Engineer: A loop leucine lies among helical residues at this site on the CheY-like response regulator receiver domain protein from Novosphingobium. The binder is a nanobody.

The target sequence is: MTATIKEPPLVLVVEDGLLVAMAIEDALLERGFGVQVATTLARAEEIITQNLPQAALLDLQLPDGHSVELARRLHEAGCRVAISSALDSGEVFESCHFAARFGKPASPDLLADWVASVTDAGMPNPACPSPGTG

The starting nanobody is: QVQLQESGGGLVQAGGSLRLSCAASGNISSINAMGWYRQAPGKERELVAGINSYGIINYADSVKGRFTISRDNAKNTVYLQMNSLKPEDTAVYYCAVGTTARIGREEDYDYWGQGTQVTVSS

Predicted structure:
């Protein structure tokens, strides 16, 4: 039997609500992804000095700031980025037009499906993914 | 055009350490990503570690905790500190640099060194 075991693609989840983060993690694990969770920007910054995730799901608002700059740096490094935000945060989101945007509350399955769609195809990473231009 | 000069490879006993260096010269203002790949006989070339100008780092799972990538921007040099070496780390190690901040894929790197042999004896 020739088994080629593909390393699971890593997904970074930055979400200050631990129970919400665990639900998202479960949905991603069900789809075969590796997951790392951060509840703050500071922790996310530590993680990315060890791992470049293939995709990142970021709350826009975190206890220690907005995730806009983290999102940009991850995007420039080749990571596919989605930002979850309250419906009234459009102006803050303007500088993150490269990222997919999800209004809160977003279902963990919806987020995990998005991750699967952008990591499995090997597609070029355009400056503005379609769902994130909004 | 970028030229890469690797150094630091060699023969070492299991459990030992080596430090690889790779100095970039030429059109160095265009360099962003720097990294190390390796290829063992009969295997595909694989990522060992990459780092970009933002300090985002990507390690292969097999080396995490044992290897450390770092860079000295003043010298345009990337280093790979390899500790707790195992026979499975035996490979030709290639330095690679790219002109974008992307560090995750082999095609993100535009210039490659000739490689340096690392051999870890049991």
């Amino acid at each position: 039997m020739t088994a080629t075991i593909k390393e699971p693609p890593l997904v970074l989840v930055v979400e200050d609500g631990l129970l919400v983060a665990m639900a998202i993690e479960d949905a991603l694990l069900e789809r075969g992804f590796g997951v790392q969770v951060a509840t703050t920007l500071a922790r996310a910054e530590e993680i990315i000095t060890q791992n470049l995730p293939q995709a990142a799901l970021l709350d826009l608002q975190l206890p220690d700031g907005h995730s806009v700059e983290l999102a940009r740096r991850l995007h420039e490094a080749g990571c596919r980025v989605a930002i979850s935000s309250a419906l009234d945060s459009g102006e803050v989101f303007e500088s993150c037009h490269f990222a997919a945007r999800f209004g809160k509350p977003a279902s963990p399955d919806l987020l995990a499906d998005w991750v699967a769609s952008v990591t499995d195809a090997g597609m070029p990473n355009p400056a503005c993914p379609s769902p994130g231009t909004g | 055009q970028v030229q890469l000069q690797e150094s630091g490879g060699g023969l070492v006993q299991a459990g030992g350490s080596l430090r690889l260096s790779c100095a970039a010269s030429g059109n160095i203002s265009s360099i962003n990503a720097m990294g190390w790949y390796r290829q063992a006989p009969g295997k595909e070339r694989e990522l060992v570690a990459g780092i970009n100008s933002y300090g985002i780092i990507n390690y292969a799972d097999s080396v995490k905790g044992r290897f450390t990538i770092s860079r000295d921007n003043a010298k345009n040099t990337v280093y790979l500190q390899m500790n707790s070496l195992k026979p499975e780390d035996t490979a030709v190690y290639y330095c690679a640099v790219g002109t974008t901040a992307r560090i995750g894929r082999e095609e993100d790197y535009d210039y490659w060194g000739q490689g340096t042999q690392v051999t870890v004896s049991s």

How do they meet?

Analyst: All structures and binding effects here are computed, not measured. Numbering runs sequentially along each chain, without an antibody scheme. That leucine, target L52, touches binder N58 in CDR2 and I103 in CDR3. CDR2 also lies against target I48, T49, Q50 and R73, while CDR3 covers target E76, A77 and G78. Each trial mutates the best nanobody so far, the template.

Engineer: Binder G55 only grazes target T49. What does G55S do?

Analyst: The mutation is computed to be favorable and enters the template. Serine just brushes target I48 and T49, so contacts hardly explain the gain. It may make CDR2 less flexible.

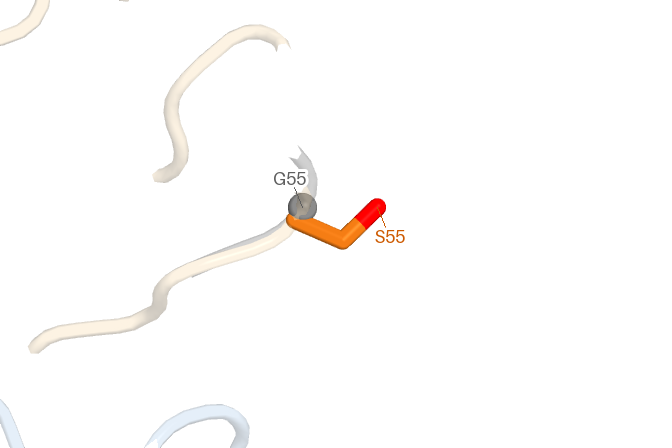
G55S has no target residue near enough to draw; close-ups show old side chains in gray, new ones in orange and target residues in blue. Only one of the repeated predictions is pictured each time, with dashes for its possible hydrogen bonds; the discussion ignores those that don't recur across predictions.

Engineer: What about S53K, Y54D and I57P together? Binder S53 has no steady partner. Y54 hydrogen-bonds to target R72 and E76 and rests against R73 and E76. Binder I57 pairs backbones with target I48 and L52 and touches T49.

Analyst: This variant is expected to be a stronger binder, and all three are kept. K53 finds no steady partner, and D54 touches target R73, near the like-charged E76. P57 keeps the backbone bond to target L52 and lies against T49 and Q50. Binder Y59 gains a backbone hydrogen bond to target N51, while binder I56 leaves target A77. Proline may preshape the loop, but this trial cannot apportion credit.

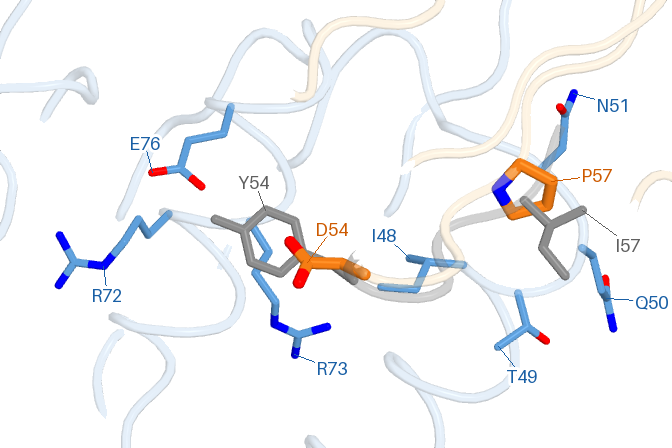
I57P and Y54D are shown with target I48 through N51, R72, R73 and E76.

Engineer: Y59 now bonds to target N51 through its backbone. How does Y59T fare?

Analyst: It is computed to be unfavorable, so tyrosine stays. Threonine keeps that bond, which suggests the ring contributes something these contacts miss.

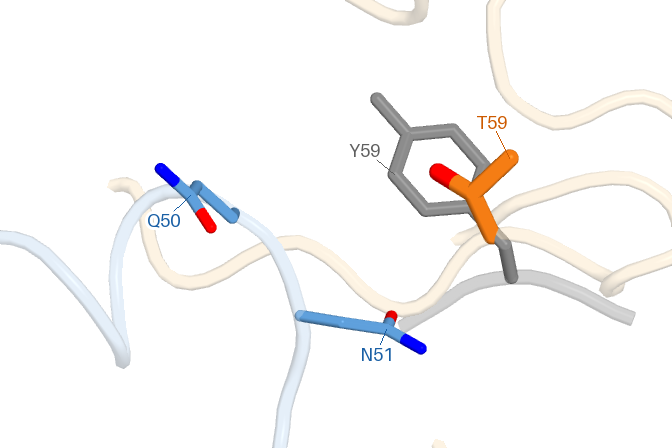
Y59T is shown with target Q50 and N51.

Engineer: And D54E, where aspartate sits against target R73 and near E76?

Analyst: Predicted binding is about unchanged, and the template keeps D54. Glutamate forms salt bridges with target R72 and R73, and binder I56 regains target A77. However, the new acid lies near both target E69 and E76, so repulsion may cancel the gains.

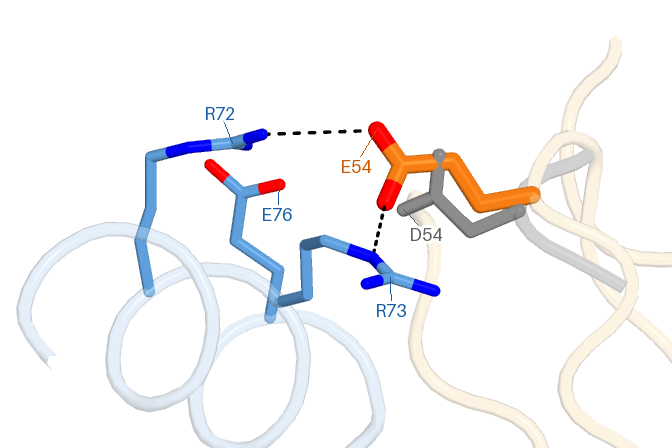
D54E appears beside target R72, R73 and E76.

Engineer: P57 touches target T49 and Q50 and bonds to the L52 backbone. What happens with P57T?

Analyst: The variant is expected to be a far weaker binder. It has no reliable placement on the target, so there are no new contacts to read. Losing the ring's backbone restraint may be the cause.

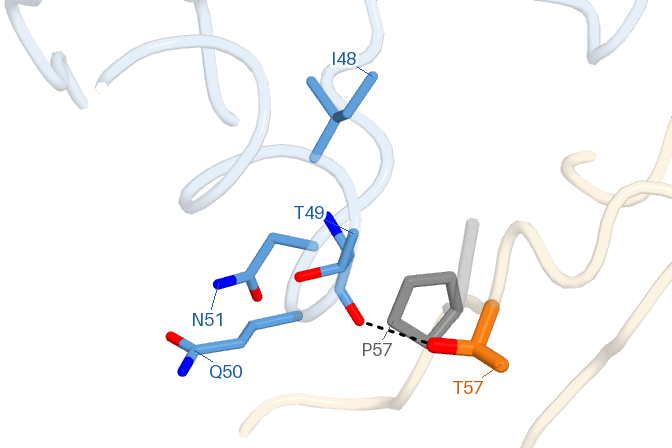
P57T is shown with target I48 through N51.

Engineer: What does Y59Q do at the position bonded to target N51?

Analyst: It is computed to be strongly unfavorable. Glutamine keeps that bond and adds one to the target Q50 backbone, while binder D54 loses its packing against target R73. An extra hydrogen bond apparently cannot replace the aromatic side chain.

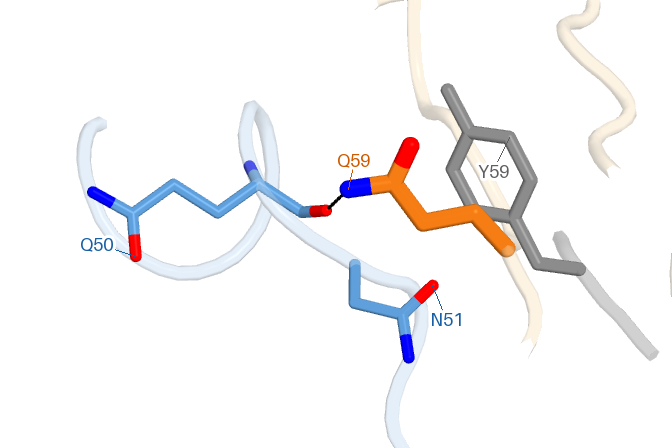
Y59Q appears with target Q50 and N51.

Engineer: Consider I56R, P57T and N58D. In the template, I56 contacts target I48, L52 and R73, P57 meets target T49, Q50 and L52, and N58 touches target L52.

Analyst: A much weaker binder is expected, with no dependable docking. P57T alone could account for that, although new charges beside the target's leucine may also be costly.

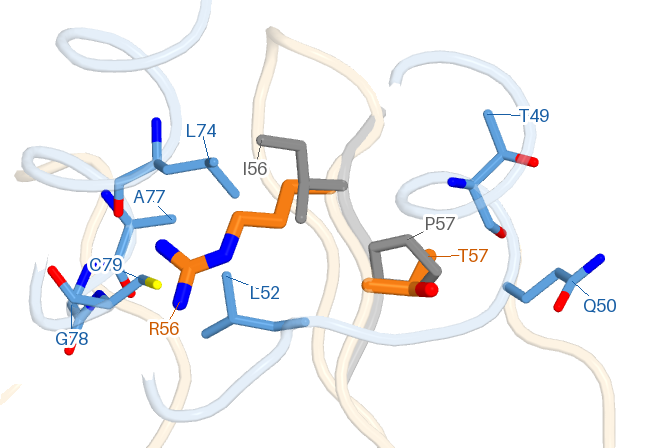
P57T and I56R are laid onto the template's pose, near target T49, Q50, L52, L74 and A77.

Engineer: What of I56V, Y59S and R102D? I56 rests on target I48, L52 and R73, and Y59 bonds to target N51. Binder R102 pairs backbones with target E76 and touches A77.

Analyst: Together they are computed to be highly unfavorable, and the arrangement becomes uncertain. Smaller side chains may lose packing, and aspartate may repel target E76, but the effects cannot be separated.

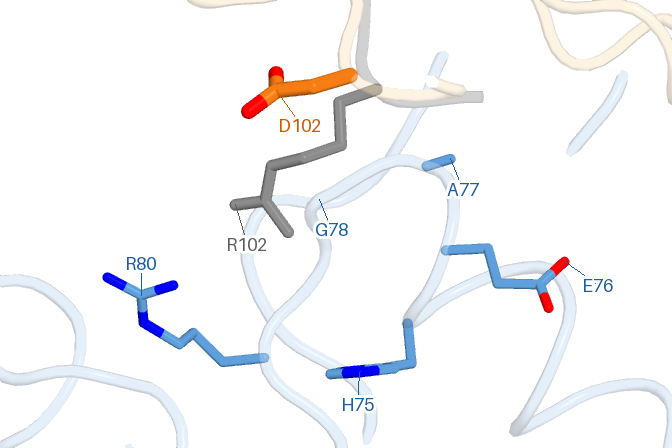
R102D is laid onto the template's pose, near target H75 through G78 and R80.

Engineer: How about N52Q, D54E and A101L? Binder N52 skims target A77, D54 touches target R73, and A101 touches target E76.

Analyst: This is expected to be a far weaker binder, and no clear binding mode emerges. Since D54E alone is roughly neutral, crowding at binder position 52 or 101 is plausible.

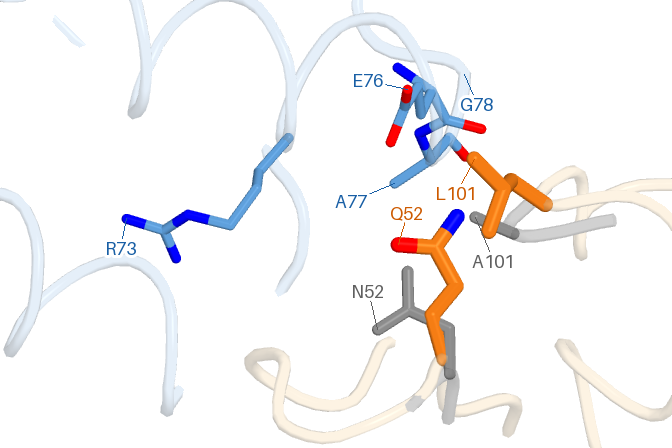
A101L and N52Q are laid onto the template's pose, near target R73, E76, A77 and G78.

Engineer: What does I56D alone do, where isoleucine meets target I48, L52 and R73?

Analyst: It is computed to be very unfavorable, leaving no trustworthy pose. Despite the nearby arginine, this largely hydrophobic patch probably cannot repay the cost of stripping water from a carboxylate.

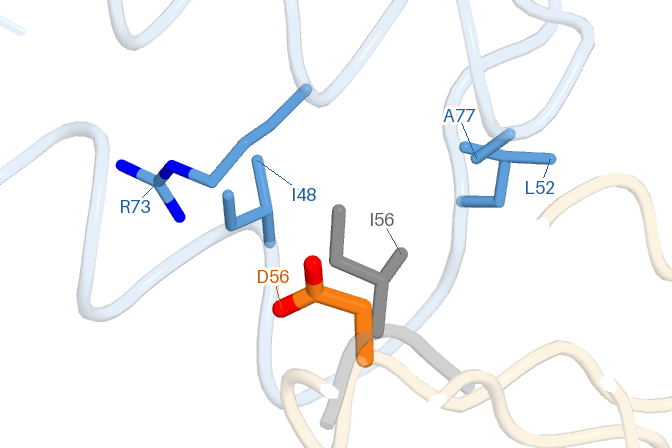
I56D is laid onto the template's pose, near target I48, L52, R73 and A77.

Engineer: D54L replaces the acid lying against target R73 and near E76. What follows?

Analyst: A much weaker binder is expected, and its position is unresolved. Leucine would remove repulsion from target E76, but this charged surface seems to prefer a polar partner.

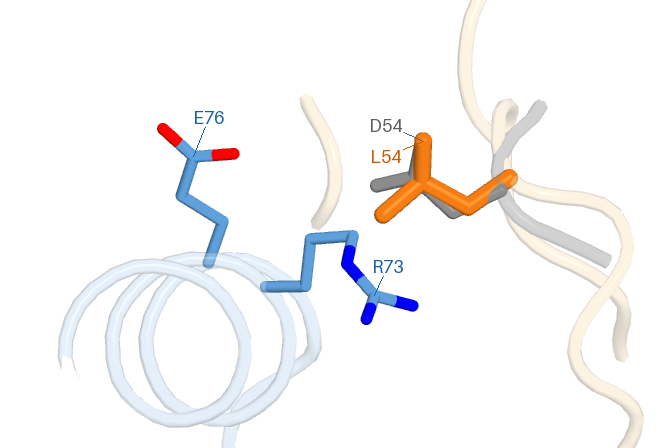
D54L is laid onto the template's pose, beside target R73 and E76.

Engineer: And R102N? The arginine has a backbone bond to target E76 and leans on A77.

Analyst: The mutation is computed to be strongly unfavorable, with no convincing placement. Asparagine could in principle make the same backbone bond, so arginine's length or positive charge probably matters.

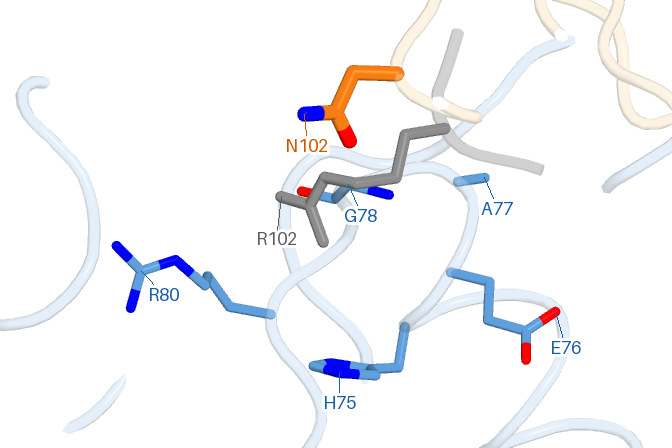
R102N is shown with target H75 through G78 and R80.

Engineer: Take D54W, N58L and A101L, whose original residues touch target R73, L52 and E76, respectively.

Analyst: That combination is expected to be a far weaker binder and cannot be placed reliably. Added bulk or the lost acid may be responsible, but no mutation is isolated.

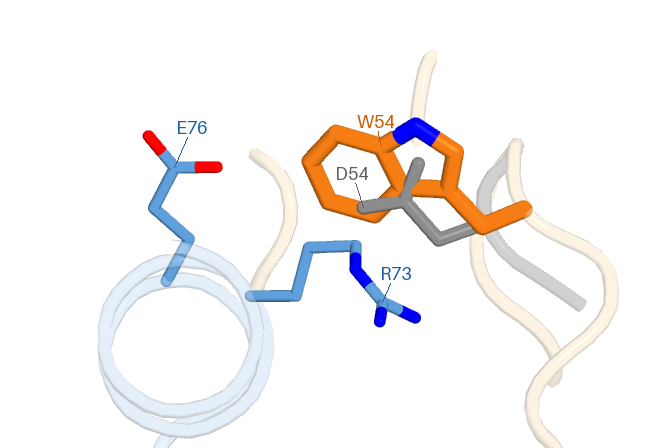
D54W is laid onto the template's pose, beside target R73 and E76.

Engineer: P57I restores the starting residue where proline meets target T49, Q50 and L52. How does it compare?

Analyst: It is computed to be highly unfavorable. Isoleucine touches target T49 and pairs backbones with I48 instead of L52. Binder I56 gains target L74 and A77, and target N51 bonds to binder K64 rather than Y59. The proline thus matters in this template, perhaps by setting the backbone alignment.

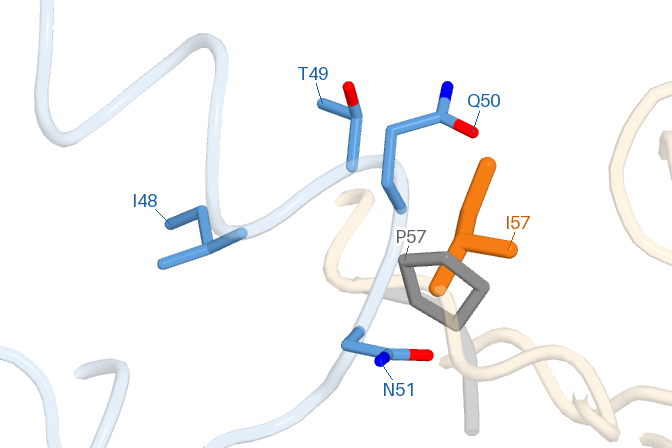
P57I appears with target I48 through N51.

Engineer: Binder N32, in CDR1, has no steady target contact. What does N32K do?

Analyst: The variant is expected to be a stronger binder and becomes the template. K32 has no steady contact either, but binder K53 gains a salt bridge with target E76. The benefit may be indirect, with the added charge steering K53 toward that acid.

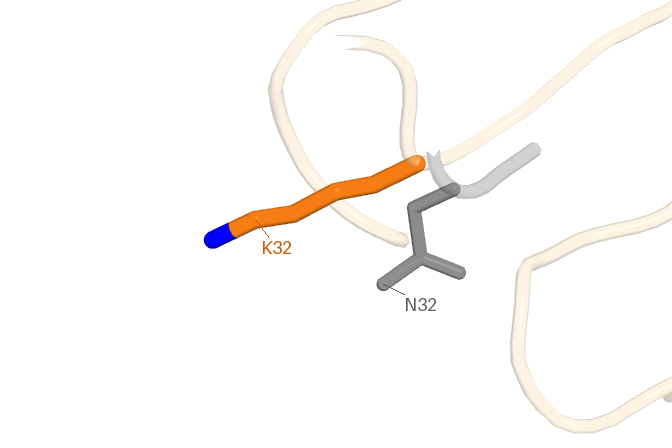
N32K is shown, with no target residue near enough to draw.

Engineer: What about N52E, where the binder's asparagine only brushes target A77?

Analyst: It is computed to be very unfavorable, with no well-defined complex. A longer, acidic side chain may crowd target A77 or repel E76.

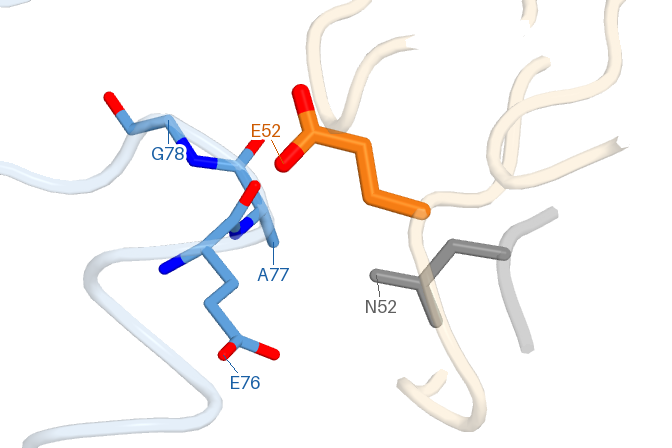
N52E is laid onto the template's pose, near target E76, A77 and G78.

Engineer: And N58D, Y59I and R105F? N58 touches target L52, Y59 bonds to target N51, and R105 has no lasting contact.

Analyst: A far weaker binder is expected, with no dependable pose. Losing tyrosine is a plausible cause given the other Y59 mutations, though the remaining changes may contribute.

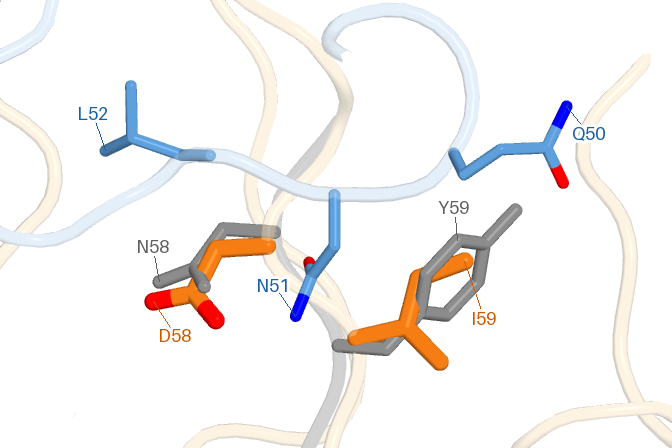
N58D and Y59I are laid onto the template's pose, near target Q50, N51 and L52.

Engineer: Which design comes out best overall?

Analyst: The one carrying N32K, S53K, Y54D, G55S and I57P. It is expected to be a far stronger binder than the start, with moderate confidence in its modelled interface.

Its sequence is: QVQLQESGGGLVQAGGSLRLSCAASGNISSIKAMGWYRQAPGKERELVAGINKDSIPNYADSVKGRFTISRDNAKNTVYLQMNSLKPEDTAVYYCAVGTTARIGREEDYDYWGQGTQVTVSS

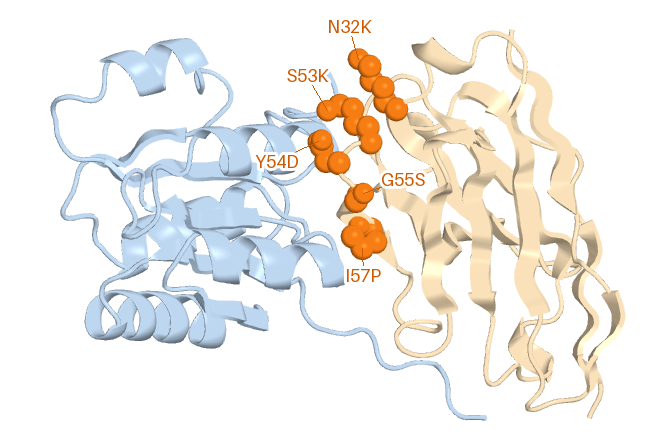
The whole final complex shows the target in pale blue, the binder in pale orange and side chains that differ from the start as orange spheres.

Engineer: What does this target want from a binder?

Analyst: The predictions favor a restrained CDR2 against the target stretch from I48 to L52, with serine at binder position 55, hydrophobic isoleucine at 56, proline at 57 and tyrosine at 59. Binder N58 and I103 also cover target L52, though neither is tested alone.

Along the target's charged helix, they favor an acid at binder position 54 facing target R73, and a lysine at 53 facing target E76, apparently helped by binder K32. CDR3 adds backbone bonds to target E76 and A77, with arginine preferred over asparagine at binder position 102.

They argue against an acid at binder position 52 or 56, leucine at 54, and replacing P57 or Y59, even when the substitute makes new contacts. Extra bulk at binder position 101 is also suspect, though that evidence comes only from combined mutations.